# Tuning an antibody against a DUF3368 domain-containing protein

The target is a DUF3368 domain-containing protein from unclassified Candidatus Omnitrophota.

Target sequence: MTSASTIFNGKLVTVDAMIIIKFHALLALDKFIDWAKREIVVEKRIKSEAKYSKAGQIDLASYIENNLIIEEEIEGKEQENLFYHYLTNKSLGVIIYEGEAACLALAISKGYGLACDEKVVRDEFKRKCPGQICTNSWGIVSKARKIGLIGTKAAEGLLEGLHQV

Starting antibody Fv, numbered sequentially along each chain: VH: QVQLVESGPALVKPTQTLTLTCSFSGFSLSTSGVAISWIRQPPGKALEWLALIWSDDFKRYSSSLKTRLTISKDTSKSQVVLTMTNMDPVDTATYYCARFRHLVRPLTKMIDLWGRGTLVTVSS VL: QPVLTQPPSASGTPGQRVTISCSGSSSLLELLDISWYQQVPGTAPKLLIYGDNKRPSGVPDRFSGSKSATSASLAISGLQSEDEADYYCAAHGSSNGPPTVFGGGTKLTVL

The predicted pose of the binder on its target:
Amino acid sequence: MTSASTIFNGKLVTVDAMIIIKFHALLALDKFIDWAKREIVVEKRIKSEAKYSKAGQIDLASYIENNLIIEEEIEGKEQENLFYHYLTNKSLGVIIYEGEAACLALAISKGYGLACDEKVVRDEFKRKCPGQICTNSWGIVSKARKIGLIGTKAAEGLLEGLHQV
Amino acid sequence: QVQLVESGPALVKPTQTLTLTCSFSGFSLSTSGVAISWIRQPPGKALEWLALIWSDDFKRYSSSLKTRLTISKDTSKSQVVLTMTNMDPVDTATYYCARFRHLVRPLTKMIDLWGRGTLVTVSS
Amino acid sequence: QPVLTQPPSASGTPGQRVTISCSGSSSLLELLDISWYQQVPGTAPKLLIYGDNKRPSGVPDRFSGSKSATSASLAISGLQSEDEADYYCAAHGSSNGPPTVFGGGTKLTVL
């Protein structure tokens, strides 16, 4: 590779709290952040939702203050309407959390990708934004292996760990 | 100026409980990414990690010793305390407290500061 | 549980370059940072290398670190008599095990 490859190909992707928690629990959050090279966007609620994993405290504020993760918040009528639509929308068949609703609303309104481990949320995003990046924790690890950011054995170890968390 | 000092040295008998205090100065546990760790080294042997405590009281213990170890802190005194029950002659070692760091610039983890160590002898 | 393996000893003469290896599984070495510690006999360990290849302030640039998928290395160029010590590699951040795993140590003798 003549230029550095990044996990999201230079595109901004909103990342849900569970993705962060799982990578932190596997001691791979720093690697994920390094693979993404400032492509990770978290909505402000994610800081309070992603506070702990089984591996200890997660300090998202420190990453944001050092410009390794981008923080954004829901603002303006369009984003607020999308946020409350998804927070209260029973047609999704499950209750989704504030963080998931915020990630979805932000990704749709800003034209970002989405990384979320909840299938219902990913399916809705694909429906609203076909052609955008839409992935989960498994997909992130698989892509990192595919583009050479980690080797096959390390990827297999992470994938096995994701099944356990 | 920045340092950690272990209590001791100590002489204990088999089955007794060891209590070690790490007094630290020149930094705060409330600093982001800082924890205190305990490591021991039997004479002529390798380093062995024992326990770790973060400012929010999150704790980790060596899996082989976890039933014997308790770690706690007193932030107002800048102290961390390790207790180890049911001491045995094989537990004779130098015990270190150390500062564990999780940095974000660069993204990395290390132990960056060690106490001088304290000898604990367990003999009948 | 994670294991880091080091040769028990190494030697060199003043002025030589000496390399000390640290072997582990690829899942350990590709995901976790490696540090190196120097322990002069009778003293506490001292940080030499962190983040695989970075030197803290005060460590001479003749000490360097590198890492591959299955091995990490500490290199000491321009070997000096005061480099005679025990050297430990360590991996930080094991998920269900200790936050730090130490290698068995390498005793470096300067001839």

All structures and binding changes here are computational predictions, unconfirmed by measurement.

## Candidate 1

Would heavy-chain Leu107Lys with light-chain Ser94Asp bind less well than the starting design?

Result: Yes, predicted binding is far worse, so the starting design remains the incumbent. Leu107 rests against target Asp30, Ile33, Tyr63 and Leu68, while Ser94 only grazes target Leu27. The variant cannot be placed reliably on the target. Burying lysine's charge in a largely hydrophobic patch is a plausible cause, but Asp94 may share the blame.

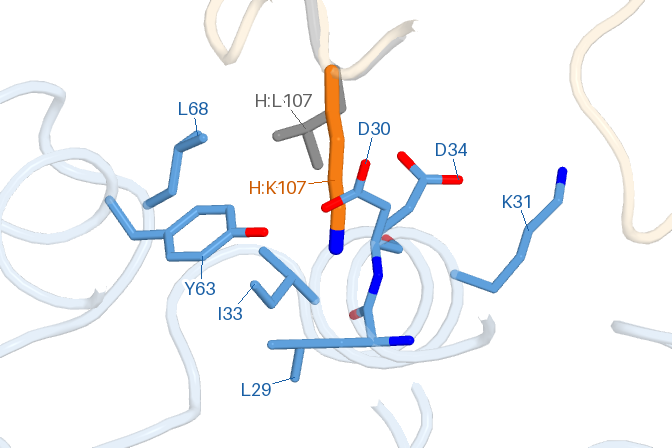
Heavy-chain Leu107Lys overlaid on the earlier pose, with the old side chain gray, the new one orange and target residues, including Ile33, Tyr63 and Leu68, blue. In every panel, a dashed line is a polar contact in that particular model; the discussion ignores those that don't recur across predictions.

## Candidate 2

How does light-chain Ser27Gly rate as a modification?

Result: Beneficial, the prediction says, and it becomes the incumbent. Ser27, in CDR-L1, lies against target Ala154, whereas glycine only brushes Ala154 and Lys153. Like charges also draw close: light-chain Asp33 to target Asp30, and light-chain Lys67 to target Lys31. These contacts do not explain the gain, though glycine's flexibility may let the loop settle more comfortably.

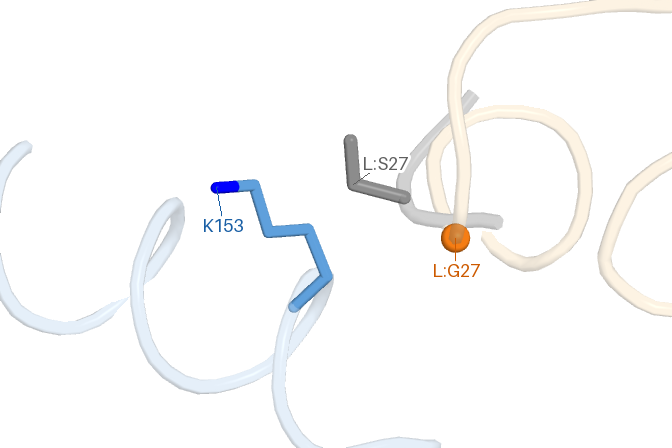
Light-chain Ser27Gly beside target Lys153, with the old binder overlaid on the new pose.

## Candidate 3

Better, worse or tie: which describes heavy-chain Asp56Tyr with light-chain Ser94Met?

Result: Better in predicted binding, and both substitutions carry forward. Asp56, in CDR-H2, hardly reaches target Tyr52 and Gln57. Tyrosine lies against target Gly56 and Gln57 and hydrogen bonds to the Gln57 backbone. A flat ring with a polar tip plausibly suits this loop's exposed backbone. Met94 just skims target Leu27, as serine did, but the two contributions are not separated here.

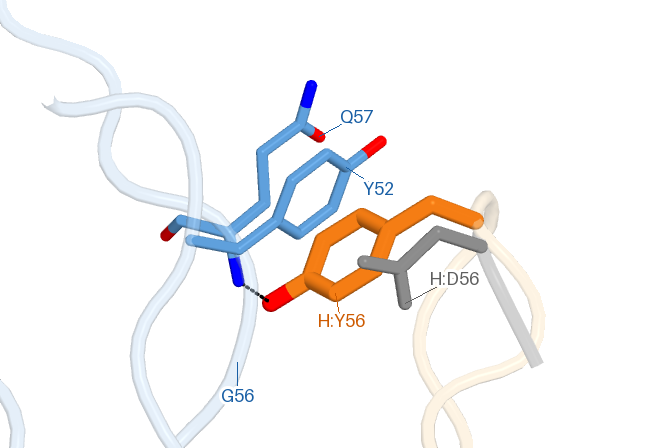
Heavy-chain Asp56Tyr with target Tyr52, Gly56 and Gln57.

## Candidate 4

Does light-chain Ser26Gln raise binding?

Result: It doesn't; predicted binding is about flat, and the incumbent stays. Both side chains make only glancing contact from CDR-L1 with target Lys153. Glutamine offers a longer reach and an amide for hydrogen bonding, but finds no new partner on the target.

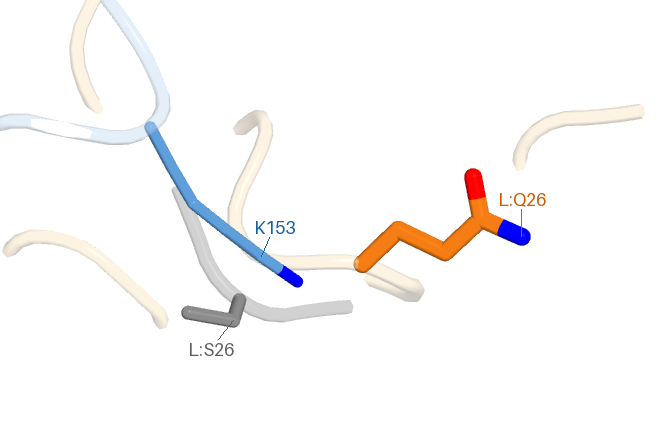
Light-chain Ser26Gln beside target Lys153, with the old binder overlaid on the new pose.

## Candidate 5

After light-chain Gly93Asn, how well does the antibody bind?

Result: Less well than the incumbent, by prediction, so glycine stays. Gly93, in CDR-L3, scarcely meets target Leu27, while asparagine presses against it. More contact need not help: a polar amide is a poor partner for leucine, and the loop may depend on a backbone shape that glycine adopts most easily.

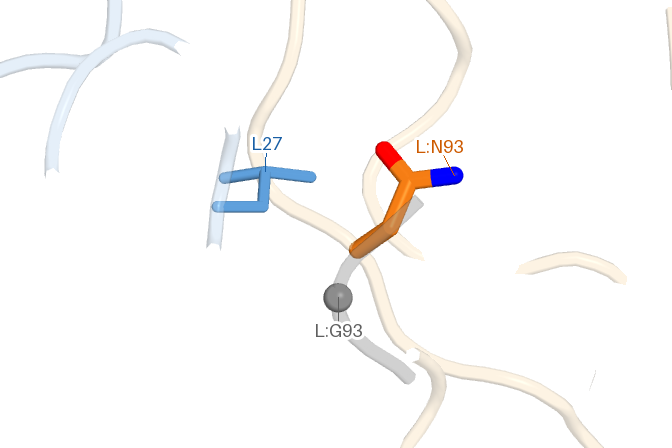
Light-chain Gly93Asn beside target Leu27.

## Candidate 6

Would heavy-chain Thr108Val bind less well than the incumbent?

Result: No, it is predicted to bind about as well, and is not adopted. Valine replaces a hydroxyl with a methyl in CDR-H3, and either residue only grazes target Asp30. Heavy-chain Arg105 loses a hydrogen bond to target Asn66, which suggests that this bond is dispensable.

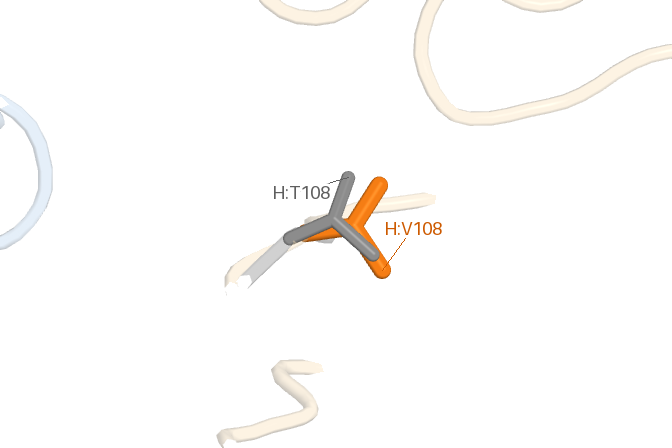
Heavy-chain Thr108Val, with no target residue close enough to draw.

## Candidate 7

How should we rate light-chain Glu30Asp?

Result: Most likely neutral for predicted binding, so the incumbent keeps glutamate. Glu30, in CDR-L1, leans on target Ile150 and Ala154 and hydrogen bonds to the backbone of target Gly151. The shorter aspartate gives up Ala154 but preserves the other interactions and the charge, which appears to be enough.

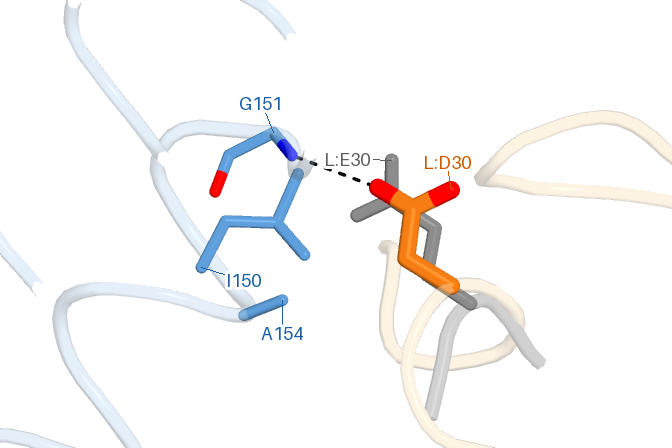
Light-chain Glu30Asp with target Ile150, Gly151 and Ala154.

## Candidate 8

Is heavy-chain Tyr56Ala with light-chain Ser95Asp better, worse or a tie?

Result: Worse, by a wide predicted margin, and neither is kept. Alanine loses tyrosine's packing and backbone hydrogen bond, leaving faint contact with target Gln57. In CDR-L3, Ser95 sits against target Leu26 and Leu27, whereas aspartate merely brushes target His24, Gln57 and Tyr63.

The antibody also shifts, costing heavy-chain His102 its packing against target Asp30 and heavy-chain Arg105 a hydrogen bond to target Asn66. Removing the ring, putting a charge beside leucines, or both could be responsible.

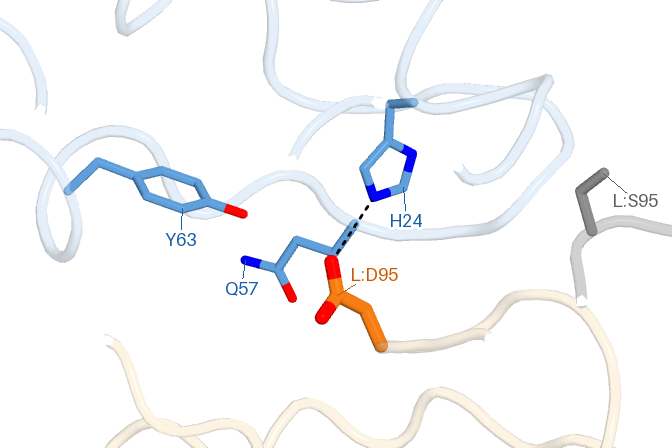
Light-chain Ser95Asp with target His24, Gln57 and Tyr63, the old binder overlaid on the new pose.

## Candidate 9

Does light-chain Gly93Ser strengthen binding?

Result: It doesn't; it sharply lowers predicted binding and is dropped. Glycine lightly touches target Leu27, but the serine variant has no dependable placement from which to read contacts. Serine is smaller than asparagine yet fares worse, so bulk alone is no explanation. Both results fit a loop that needs glycine's backbone freedom.

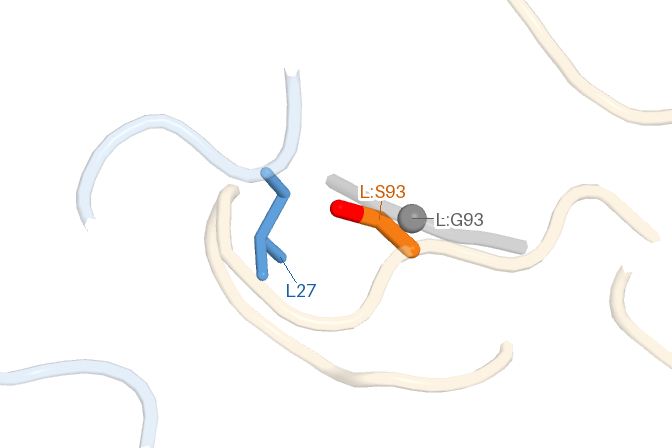
Light-chain Gly93Ser overlaid on the earlier pose beside target Leu27.

## Candidate 10

How well does the antibody bind after light-chain Ser26Ile?

Result: About as well as before, as computed, and the incumbent stands. Isoleucine settles against target Lys153, which serine hardly reaches. With serine, glutamine and isoleucine all performing alike, this position seems to contribute little, whether polar or hydrophobic.

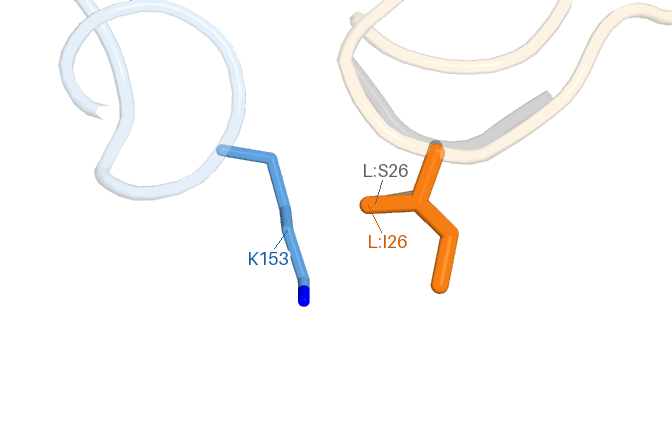
Light-chain Ser26Ile beside target Lys153.

## Candidate 11

Would heavy-chain Tyr56Arg with light-chain Ser95Thr bind less well than the incumbent?

Result: Yes, far less well in the prediction, and both are discarded. Arginine trades tyrosine's hold on target Gly56 and Gln57 for packing and a hydrogen bond with target Tyr52. Heavy-chain Phe58 likewise leaves target Ala55 for Tyr52. Thr95 keeps serine's contact with target Leu26 and bonds to its backbone, but loses Leu27. The new bonds apparently cannot repay what is lost, though neither substitution can be singled out.

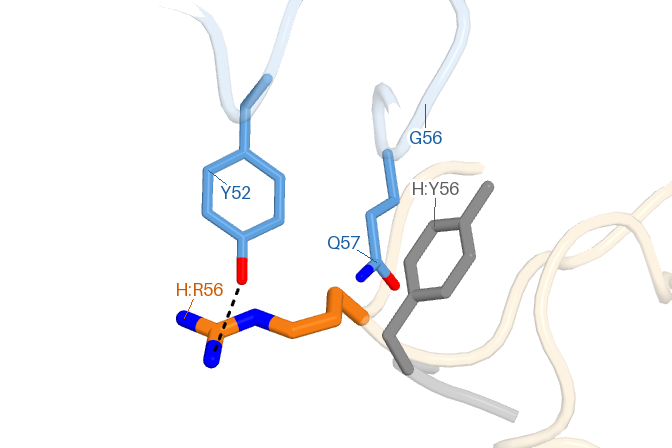
Heavy-chain Tyr56Arg with target Tyr52, Gly56 and Gln57.

## Candidate 12

How does heavy-chain Tyr56Asn rate on its own?

Result: Very harmful to predicted binding, so tyrosine stays. Asparagine lies against target Tyr52 and Gln57 but loses both the Gly56 contact and the hydrogen bond to the Gln57 backbone. This isolates the importance of heavy-chain Tyr56. A small polar group probably cannot match the ring's reach and broad surface.

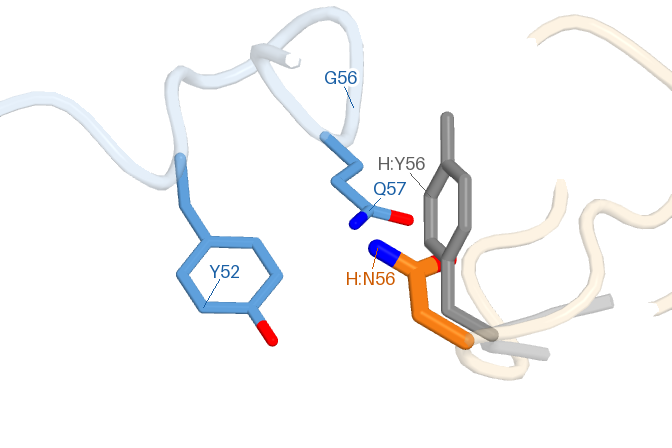
Heavy-chain Tyr56Asn with target Tyr52, Gly56 and Gln57.

## Candidate 13

Which tag fits heavy-chain Leu107Tyr with light-chain Gly27Glu: better, worse or tie?

Result: Worse, with a large predicted loss, and the incumbent holds. Leu107 nestles among target Asp30, Ile33, Tyr63 and Leu68, while Gly27 skims target Lys153 and Ala154. No trustworthy arrangement emerges for the variant. Tyrosine may be too bulky for leucine's niche, but glutamate also removes a glycine that helped earlier.

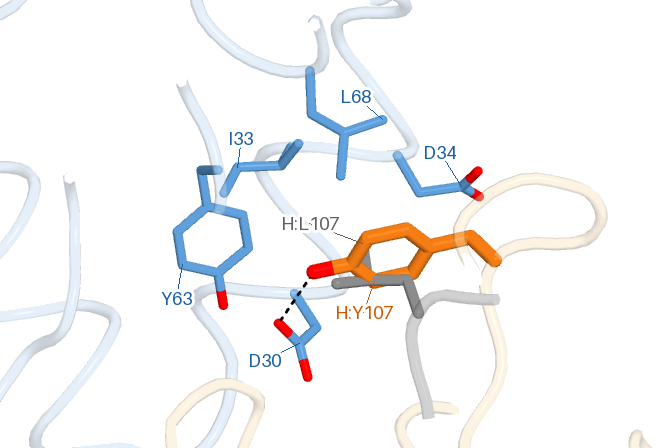
Heavy-chain Leu107Tyr with target Asp30, Ile33, Asp34, Tyr63 and Leu68.

## Candidate 14

Does light-chain Leu31Phe improve binding?

Result: It doesn't; predicted binding falls steeply, and leucine is retained. Leu31, in CDR-L1, fits against Ala154 and Leu158 on a target helix. With phenylalanine, the antibody's position on the target becomes uncertain. Both residues are hydrophobic, so the likely problem is shape: a larger, rigid ring may not fit here.

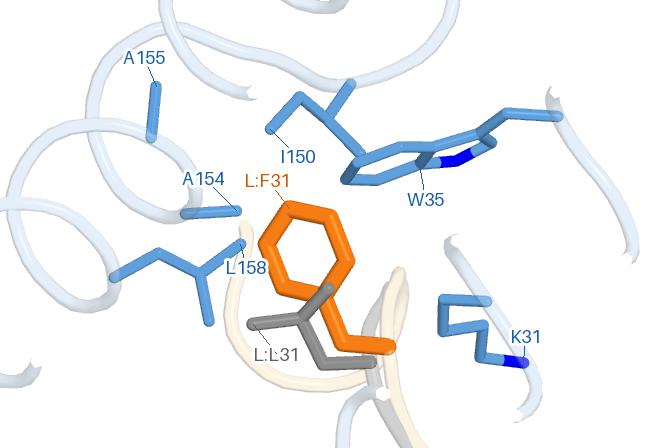
Light-chain Leu31Phe overlaid on the earlier pose near target Trp35, Ile150, Ala154 and Leu158.

## Candidate 15

After heavy-chain Pro106Thr, how well does the antibody bind?

Result: Better than before, according to the prediction, making this the incumbent. Neither residue holds a lasting contact with the target, but its CDR-H3 neighbors adjust. Heavy-chain Leu107 gains contact with target Asp34, while target Asn66 loses its packing with heavy-chain Val104 and a hydrogen bond with heavy-chain Arg105. Lifting proline's backbone constraint may let Leu107 seat more fully.

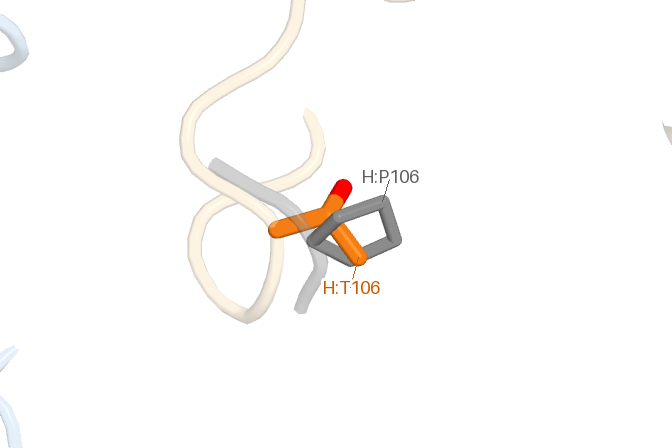
Heavy-chain Pro106Thr, with no target residue near enough to show.

## Candidate 16

Would heavy-chain Tyr56Arg with heavy-chain Phe58Tyr bind less well than the incumbent?

Result: Yes, it is predicted to bind less well, and the pair is set aside. Arginine only grazes target Gln57, giving up Tyr56's packing and hydrogen bond. Phe58 spans target Lys54, Ala55 and Gly56, whereas Tyr58 rests on Gly56 alone and hydrogen bonds to the Ala55 backbone. Thinner packing along this loop could explain the decline, though the effect of Tyr58 by itself is unknown.

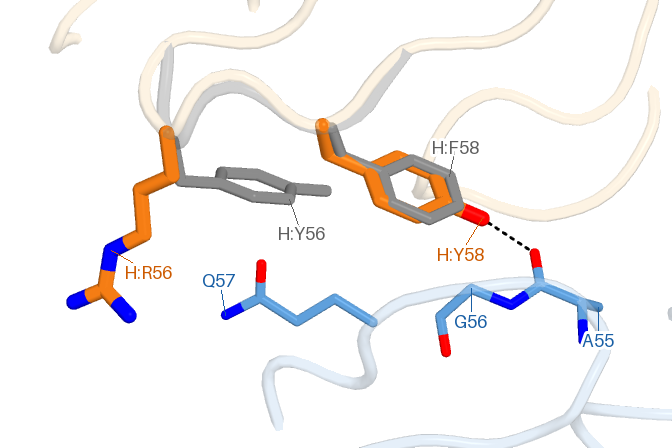
Heavy-chain Tyr56Arg and Phe58Tyr with target Ala55, Gly56 and Gln57, the old binder overlaid on the new pose.

## Candidate 17

How do heavy-chain His102Tyr and light-chain Gly93His rate together?

Result: Strongly harmful, as modelled, and neither carries forward. In CDR-H3, Tyr102 keeps histidine's packing and hydrogen bond with target Asp30 and adds a bond to target Tyr63. His93 presses on target Leu27, which glycine only brushes. Heavy-chain Arg60 gains a hydrogen bond to the target Ala55 backbone, and heavy-chain Lys109 a salt bridge with target Asp30.

However, heavy-chain Ser32 loses its hydrogen bond to target Asp59, and heavy-chain Tyr56 loses its contact with target Gly56 and its bond to the Gln57 backbone. These losses may outweigh the gains. Since other replacements of Gly93 hurt on their own, Tyr102 is not necessarily at fault.

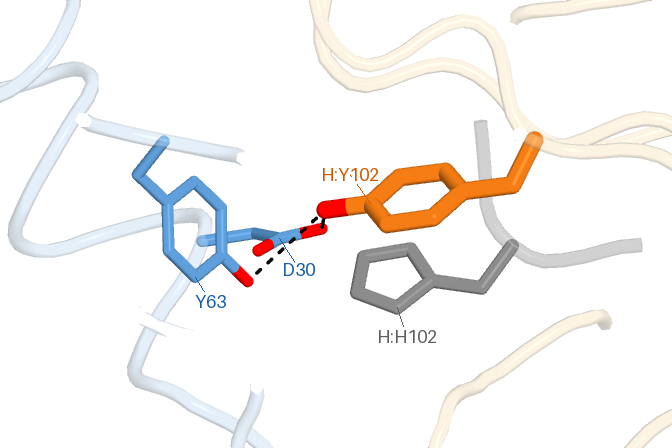
Heavy-chain His102Tyr with target Asp30 and Tyr63.

## The final design

Candidate 15 is the overall best, with far better predicted binding than the start and a confidently modelled interface. It carries heavy-chain Asp56Tyr and Pro106Thr, plus light-chain Ser27Gly and Ser94Met.

Final sequence: VH: QVQLVESGPALVKPTQTLTLTCSFSGFSLSTSGVAISWIRQPPGKALEWLALIWSYDFKRYSSSLKTRLTISKDTSKSQVVLTMTNMDPVDTATYYCARFRHLVRTLTKMIDLWGRGTLVTVSS VL: QPVLTQPPSASGTPGQRVTISCSGSSGLLELLDISWYQQVPGTAPKLLIYGDNKRPSGVPDRFSGSKSATSASLAISGLQSEDEADYYCAAHGMSNGPPTVFGGGTKLTVL

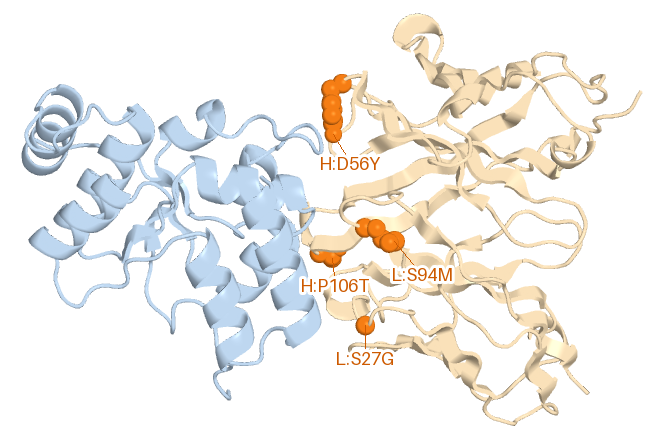
The final complex, with the target pale blue, the binder pale orange and side chains that differ from the start as orange spheres.

## What this target wants from a binder

The predictions favor aromatic side chains along the target loop from Lys54 to Gln57: tyrosine at heavy-chain 56, which both packs and bonds to the backbone, alongside heavy-chain Phe58. Against the target's helices they favor leucine-sized hydrophobic residues, with heavy-chain Leu107 meeting target Ile33 and Tyr63 and nearby Leu68, and light-chain Leu31 meeting target Ala154 and Leu158.

Hydrogen bonds complete the favored interface, from heavy-chain Ser32 to target Asp59, heavy-chain His102 to target Asp30, and either acidic residue at light-chain 30 to the target Gly151 backbone. Loop shape seems to matter too, with glycine preferred at light-chain 27 and 93, and threonine over proline at heavy-chain 106. Light-chain 26 and heavy-chain 108 tolerate the substitutions tried.

The predictions argue against replacing heavy-chain Tyr56 or light-chain Gly93, or putting a ring at light-chain 31. Charge or extra bulk at heavy-chain 107 and changes to light-chain Ser95 also look risky, although that evidence comes only from paired substitutions.